The starting design was a helical minibinder of 76 residues, modelled against a DUF559 domain-containing protein.

Target: MDDLAERLAELTFAGLTQDEVTGRIIDEVAAWGLARGWRVYRRAPSVVRLPPPMDKQHSVLDVALARPAAPPIVVEVDHTDRRRTVDKLLAEAEAGRIAVWIRWGPGRFNEPPAPIHMIGLPVTRGQGRYSRRSGPDRPAPTHSAAPPTAGEAAELPLPEAAESPLPEQGGRRL

Starting binder: MRTEEELVRFTKELLREFAKNGVSAESLRAVLDMLDDDVLEQLRKEVEGRSSEFWEASPGLREFREGFLRYMREAQ

A model of the two together, with the target as the first chain:
Amino acid sequence: MDDLAERLAELTFAGLTQDEVTGRIIDEVAAWGLARGWRVYRRAPSVVRLPPPMDKQHSVLDVALARPAAPPIVVEVDHTDRRRTVDKLLAEAEAGRIAVWIRWGPGRFNEPPAPIHMIGLPVTRGQGRYSRRSGPDRPAPTHSAAPPTAGEAAELPLPEAAESPLPEQGGRRL
Amino acid sequence: MRTEEELVRFTKELLREFAKNGVSAESLRAVLDMLDDDVLEQLRKEVEGRSSEFWEASPGLREFREGFLRYMREAQ
């Protein structure tokens, strides 16, 4: 968890909409999982079903990460404090998953109950759009921004239109 | 449920199920509490965009529309 939090702490952007911020964070979580050699599922089915009459449908998790010989990690990314996200993540933890809640916004974040792991991402808001700069390593002009990190992976676009199966399990739950 | 096509397909199925099964305040609230914001926004577009004849076609559709509008007002 600390490794993901450190990775997310370096995320920067300017003037993004709420949906764009959420997408950037989801992309970064997916990239983190891929860099670790894990299988990454976007919009994965939760153990939580929708209630009747929709009970053939599962609720959707933003990201699920399958790890060899370790519990899966499930991730929800929220701008607002949602009780249903907490309930979903508690159910996932009860099913043996590591539950992660990534909260982002300009304000403070309420702590979720254990065993949910929360990562908070502060942003600034202007004119309905959101921006984030790296932390305090941008000093006065005598200290430039950190040099580019060697091996920085390019972000991947989300393949929304290509709902083809992931290598193991695609399309089945739609 | 991110593409418009996927959202429309899911919301059509949802409306069909409530039209078929009827609507209680409890069942409607339980389902709506579990939906993502993009689905709720698509439902709002459906409620605002479809004719009154559509909503009056069955008691389930009428009850859904009224219950959904109440739900969205209370969520604000």

The binder's first two helices cradled a greasy target loop. Phe10, Leu14, Glu17 and Phe18 from helix 1 and Ala30, Val31 and Met34 from helix 2 gathered around the target's Leu50, Pro51, Pro53 and Met54. Nearby, binder Asp36 and Asp37 formed salt bridges with target Arg84 and Arg82, respectively. All structures and binding changes described here were computed, and none was checked by measurement.

## Round 1

With Thr3Leu + Glu17Val + Asp37His, binding was predicted to suffer. Thr3 had no steady partner, but Glu17 had lain against target Pro53 and Met54, and Asp37 had paired with Arg82. The variant could not be placed reliably, so the damage could not be traced to one substitution.

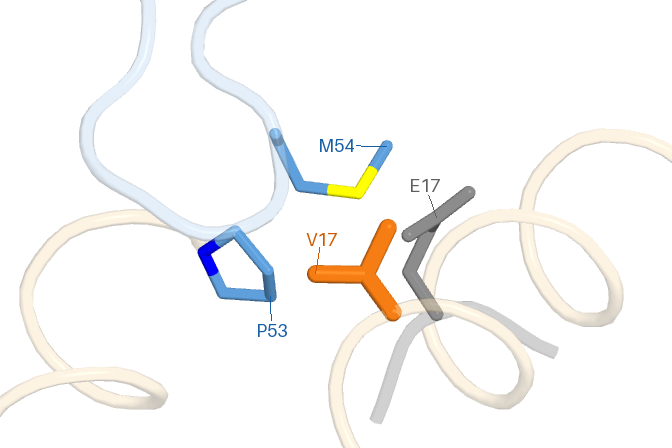
Glu17Val beside target Pro53 and Met54, overlaid on the earlier pose, with the old side chain gray, the new one orange and target residues blue. Each close-up shows one of several predicted models, with close polar atoms joined by dashes; the discussion ignores those that don't recur across predictions.

## Round 2

As for Leu14Ile + Leu35Phe + Asp37Leu, predicted binding declined. Leu14 had touched target Met54, and Leu35's backbone had hydrogen-bonded to Arg84. Leucine at 37 could not keep the Arg82 salt bridge, a plausible cost, but no dependable pose emerged to show it.

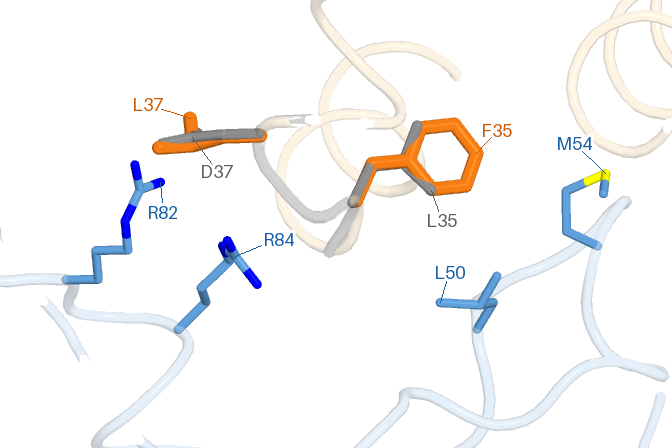
Asp37Leu and Leu35Phe overlaid on the earlier pose, with target Leu50, Met54, Arg82 and Arg84.

## Round 3

According to the prediction, Thr3Leu + Met34Ala made the binder better at holding the target. Position 3 made no lasting contact either way. Met34 had reached target Val48, Leu50 and Pro51, whereas alanine touched only Pro51. The binder shifted, and its Arg2 left the like-charged target Arg43. A smaller side chain may have allowed a more comfortable fit, though neither substitution was tested alone. This became the template.

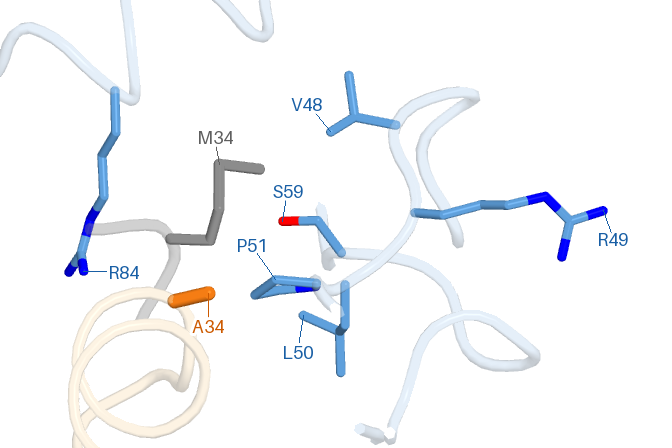
Met34Ala with target Val48, Arg49, Leu50, Pro51, Ser59 and Arg84.

## Round 4

Asp33Ser was expected to compromise binding, and was dropped. Both residues hydrogen-bonded to target Arg84 through their backbone, so the contacts did not explain the loss. Perhaps a negative charge helps beside this arginine even without a salt bridge.

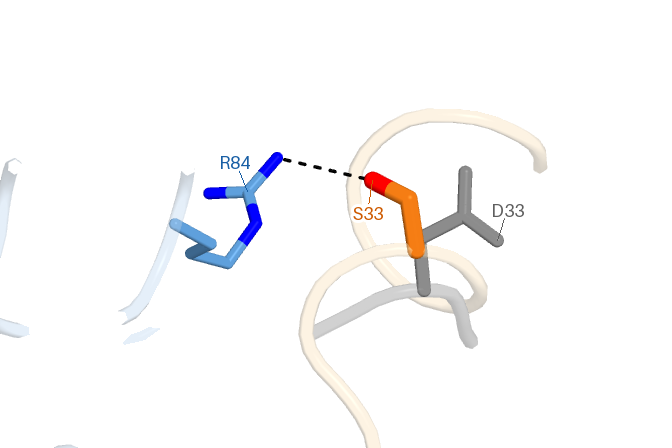
Asp33Ser with target Arg84.

## Round 5

With Leu3Gln, predicted binding was essentially unaffected. Neither the greasy side chain nor the polar one engaged the target consistently, which suggested a tolerant position. The template kept Leu3.

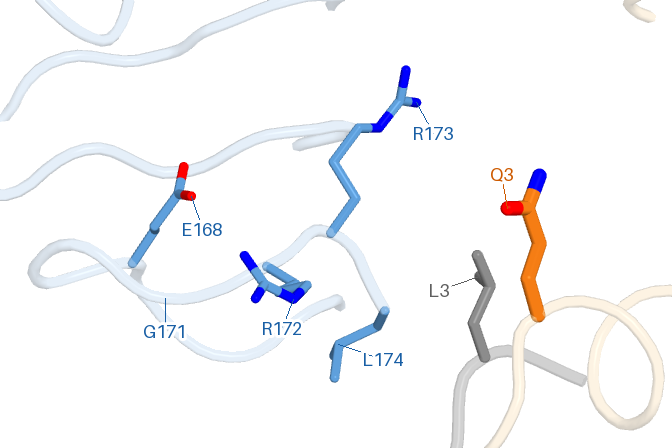
Leu3Gln with target Glu168, Gly171, Arg172, Arg173 and Leu174.

## Round 6

The prediction for Phe10Ala + Asp38Asn + Val39Ala was a far poorer hold on the target. Asp38 and Val39 had no stable target contacts, while Phe10 had spanned target Leu50, Met54 and Gln57. Shrinking that ring to a methyl group probably left a hollow, but the variant had no trustworthy pose and the other substitutions may have contributed.

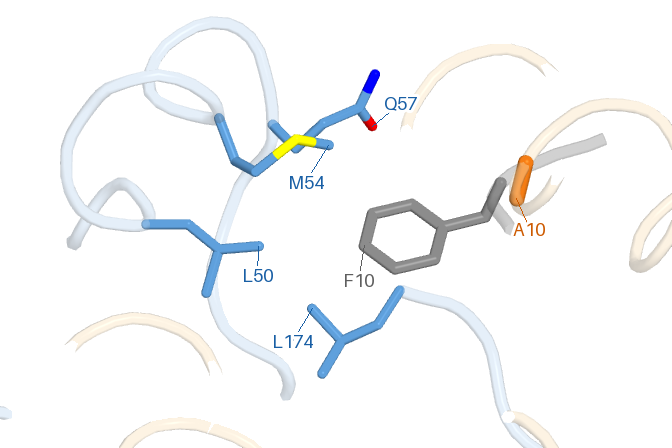
Phe10Ala overlaid on the earlier pose, with target Leu50, Met54, Gln57 and Leu174.

## Round 7

Leu7Glu + Phe10Gln was predicted to weaken binding. Leu7 had not held the target, though it may have supported the binder's own fold. Glutamine is a poor stand-in for Phe10's ring against target Leu50 and Met54. The placement was again uncertain, and Phe10's role remained an inference.

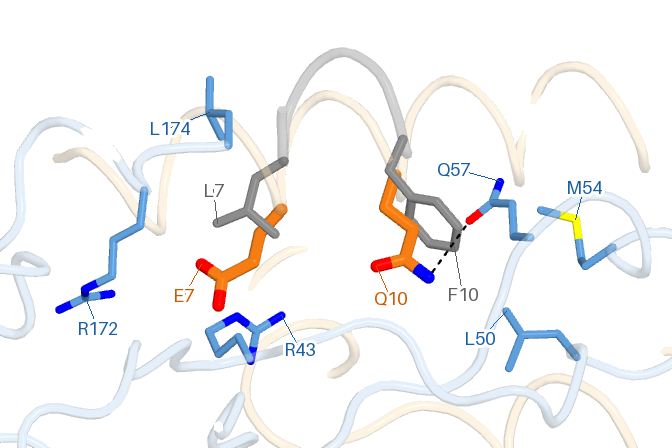
Phe10Gln and Leu7Glu with target Arg43, Leu50, Met54, Gln57, Arg172 and Leu174.

## Round 8

For Glu6Arg + Asp37His, computed binding improved. Neither old residue had a steady partner in the template, Asp37 having lost its original salt bridge. In a shifted pose, His37 hydrogen-bonded to target Asp19, while Arg6 sat near the like-charged Arg43. The new bond looked helpful, but the credit could not be divided. Both were carried forward.

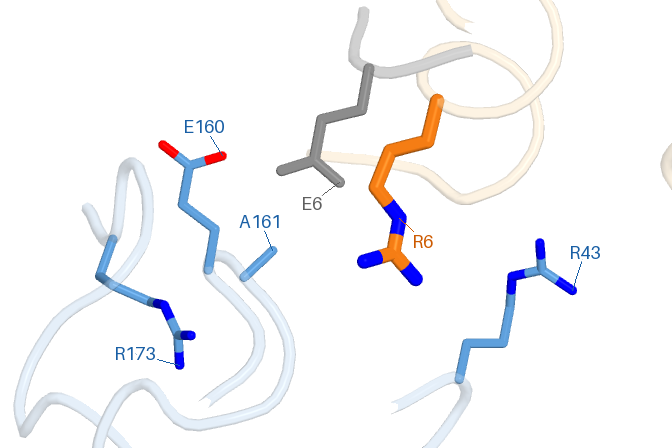
Glu6Arg with target Arg43, Glu160, Ala161 and Arg173.

## Round 9

According to the prediction, Met1Lys strengthened the binder's hold, and it joined the template. Neither residue stayed in touch with the target, so any effect was presumably indirect. Elsewhere, binder His37 settled against target Asp19, and binder Asp36 escaped the like-charged target Asp62.

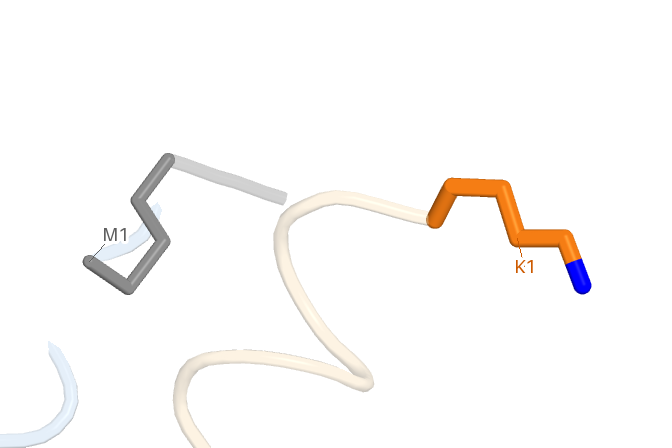
Met1Lys, with the old binder overlaid on the new pose and no target residue close enough to draw.

## Round 10

Arg6Val + Val31Ile was expected to compromise binding severely. Arg6 had by now been hydrogen-bonding to the backbone of target Leu166 and resting on Pro167, while Val31 fitted against Pro51 and Met54. Valine lacks arginine's reach and hydrogen-bond donors, and isoleucine may have crowded the loop. No reliable pose was available to check either idea.

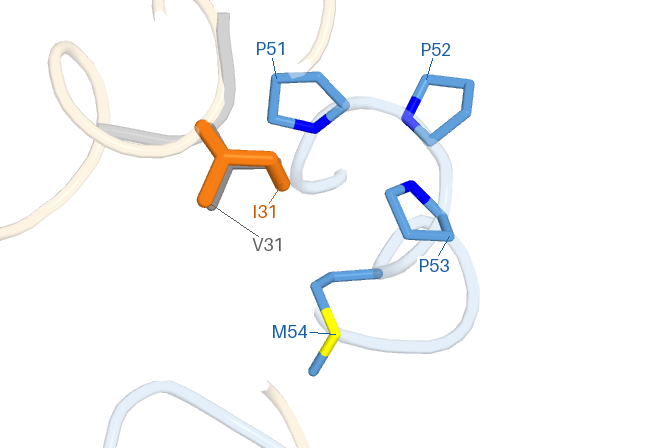
Val31Ile with target Pro51, Pro52, Pro53 and Met54.

## Round 11

With Glu17Val alone, predicted binding suffered. Valine still touched target Pro53 and Met54, but the binder moved. A greasier residue was not automatically preferable here: glutamate's longer, flexible side chain may cover the loop better, and branched valine is less at home in a helix.

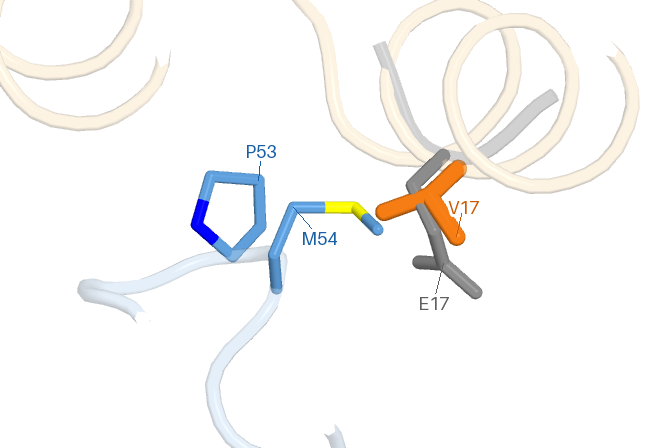
Glu17Val with target Pro53 and Met54.

## Round 12

Arg6Thr made the binder far worse at holding the target, by the prediction. Threonine kept the contact with target Pro167 but lost the hydrogen bond to Leu166. As the pose shifted, binder Asp36 lost a salt bridge to target Arg43 and approached Asp62, and His37 no longer nestled against Asp19. This single substitution suggested that Arg6's length or charge helped position the whole binder.

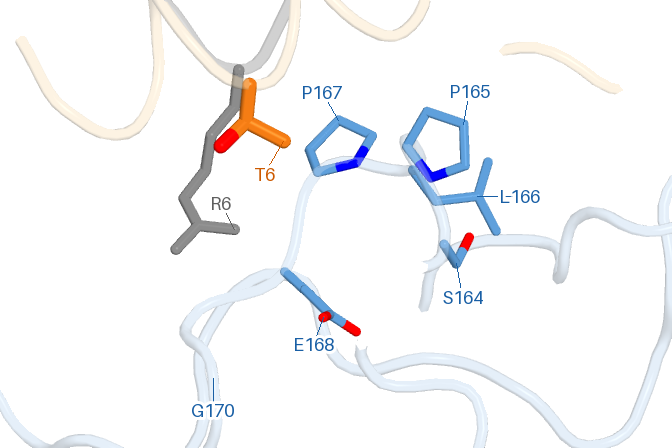
Arg6Thr with target Ser164, Pro165, Leu166, Pro167, Glu168 and Gly170.

## Round 13

Arg2Ser + Asn21Gln + Asp33Glu was predicted to improve binding, and became the template. Position 2 remained without a steady contact, and Gln21 grazed target Pro53 just as Asn21 had. Glu33 kept the backbone hydrogen bond to Arg84 and added one to Arg82, while binder Val23 came to rest on Pro53. These gains may explain the result, but belonged to the set as a whole.

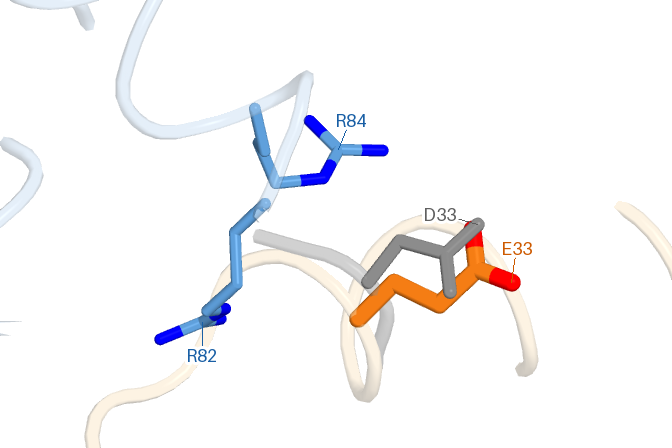
Asp33Glu with target Arg82 and Arg84.

## Round 14

As for Arg6Val + Ala34Arg, predicted binding fell sharply. Arg6 had now been lying along target Gln169 and Gly170, and Ala34 against Pro51 and Arg84. The variant had no convincing pose. Shortening residue 6 had already been costly, and arginine at 34 would plausibly add both crowding and repulsion beside Arg84.

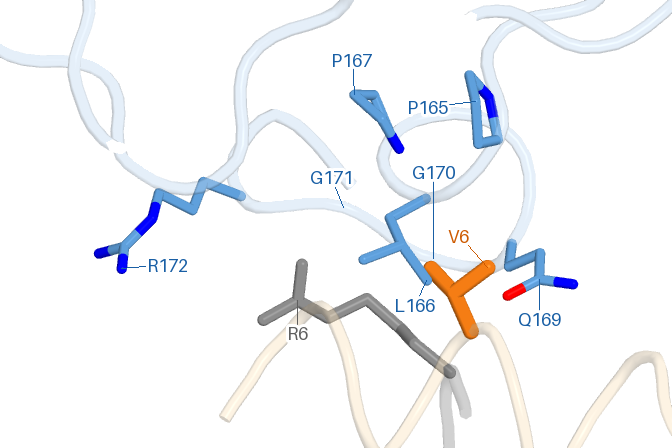
Arg6Val overlaid on the earlier pose, with target Pro165, Leu166, Pro167, Gln169, Gly170, Gly171 and Arg172.

## Round 15

According to the prediction, Thr11Ser left the binder with a much weaker hold. Neither residue steadily touched the target, yet distant contacts changed. Binder Asp36 traded target Arg43 for Arg82 and neared Asp62, His37 lost its snug fit on Asp19, and Leu35 gained a backbone hydrogen bond to Arg82. Threonine's methyl group may brace the binder internally, but the contacts did not establish that.

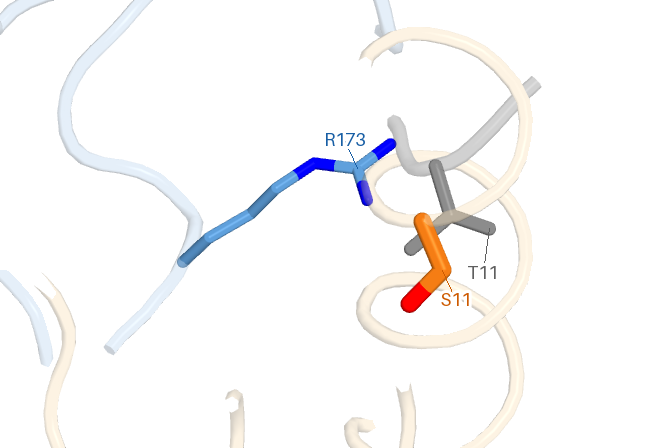
Thr11Ser with target Arg173.

## Round 16

Leu35Gln + His37Asp was expected to impair binding greatly. Leu35 had only brushed target Leu50 and Arg82, and glutamine brushed just Leu50. Asp37 formed a salt bridge with Arg82, but replaced histidine's hydrogen bond to Asp19 with a like-charge encounter. The pose moved, and the Val23 contact with Pro53 and the Glu33 bond to Arg82 disappeared. Repulsion from Asp19 was a likely contributor, though it was not isolated.

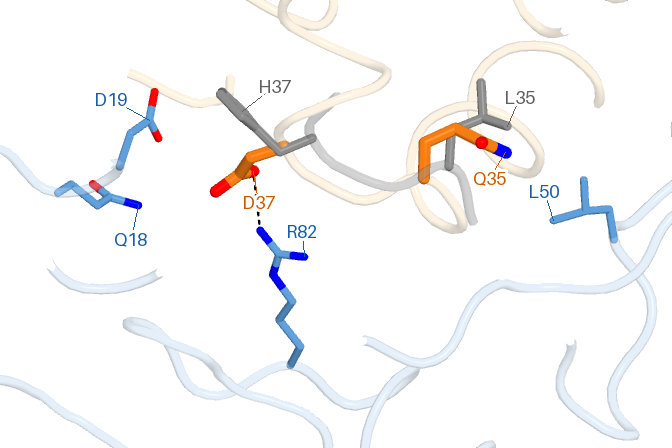
His37Asp and Leu35Gln with target Gln18, Asp19, Leu50 and Arg82.

## The final design and what the target wants

The best design came from round 13 and carried Met1Lys + Arg2Ser + Thr3Leu + Glu6Arg + Asn21Gln + Asp33Glu + Met34Ala + Asp37His. It was predicted to bind far better than the start, with a confidently modelled interface.

Final binder: KSLEERLVRFTKELLREFAKQGVSAESLRAVLEALDHDVLEQLRKEVEGRSSEFWEASPGLREFREGFLRYMREAQ

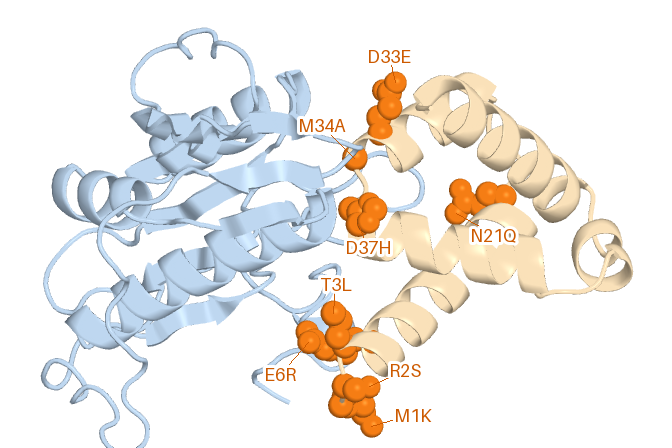
The final complex, with the target pale blue, the binder pale orange and side chains that differ from the start as orange spheres.

The predictions favored a hydrophobic cradle for target Leu50, Pro51, Pro53 and Met54, built from binder Phe10, Leu14, Phe18, Val23, Ala30 and Val31, with Glu17 alongside. Designs with a large aromatic at 10 and a small residue at 34 fared best, though those positions changed only in combinations.

Around that core, the models favored acidic binder residues at 36 and 38 to pair with target Arg43, an acid at 33 with its backbone near Arg82 and Arg84, and histidine at 37 facing Asp19. Position 6 preferred a long arginine reaching the target's C-terminal stretch, although its exact partners varied. Lys1 and Thr11 mattered without steady target contacts, whereas position 3 accepted leucine or glutamine.

The clearest things to avoid, on these predictions, were short branched residues at 6 or 17 and serine at 11 or 33. More tentatively, so were a small or polar residue at 10, arginine at 34, and an acid at 37 once it faced target Asp19.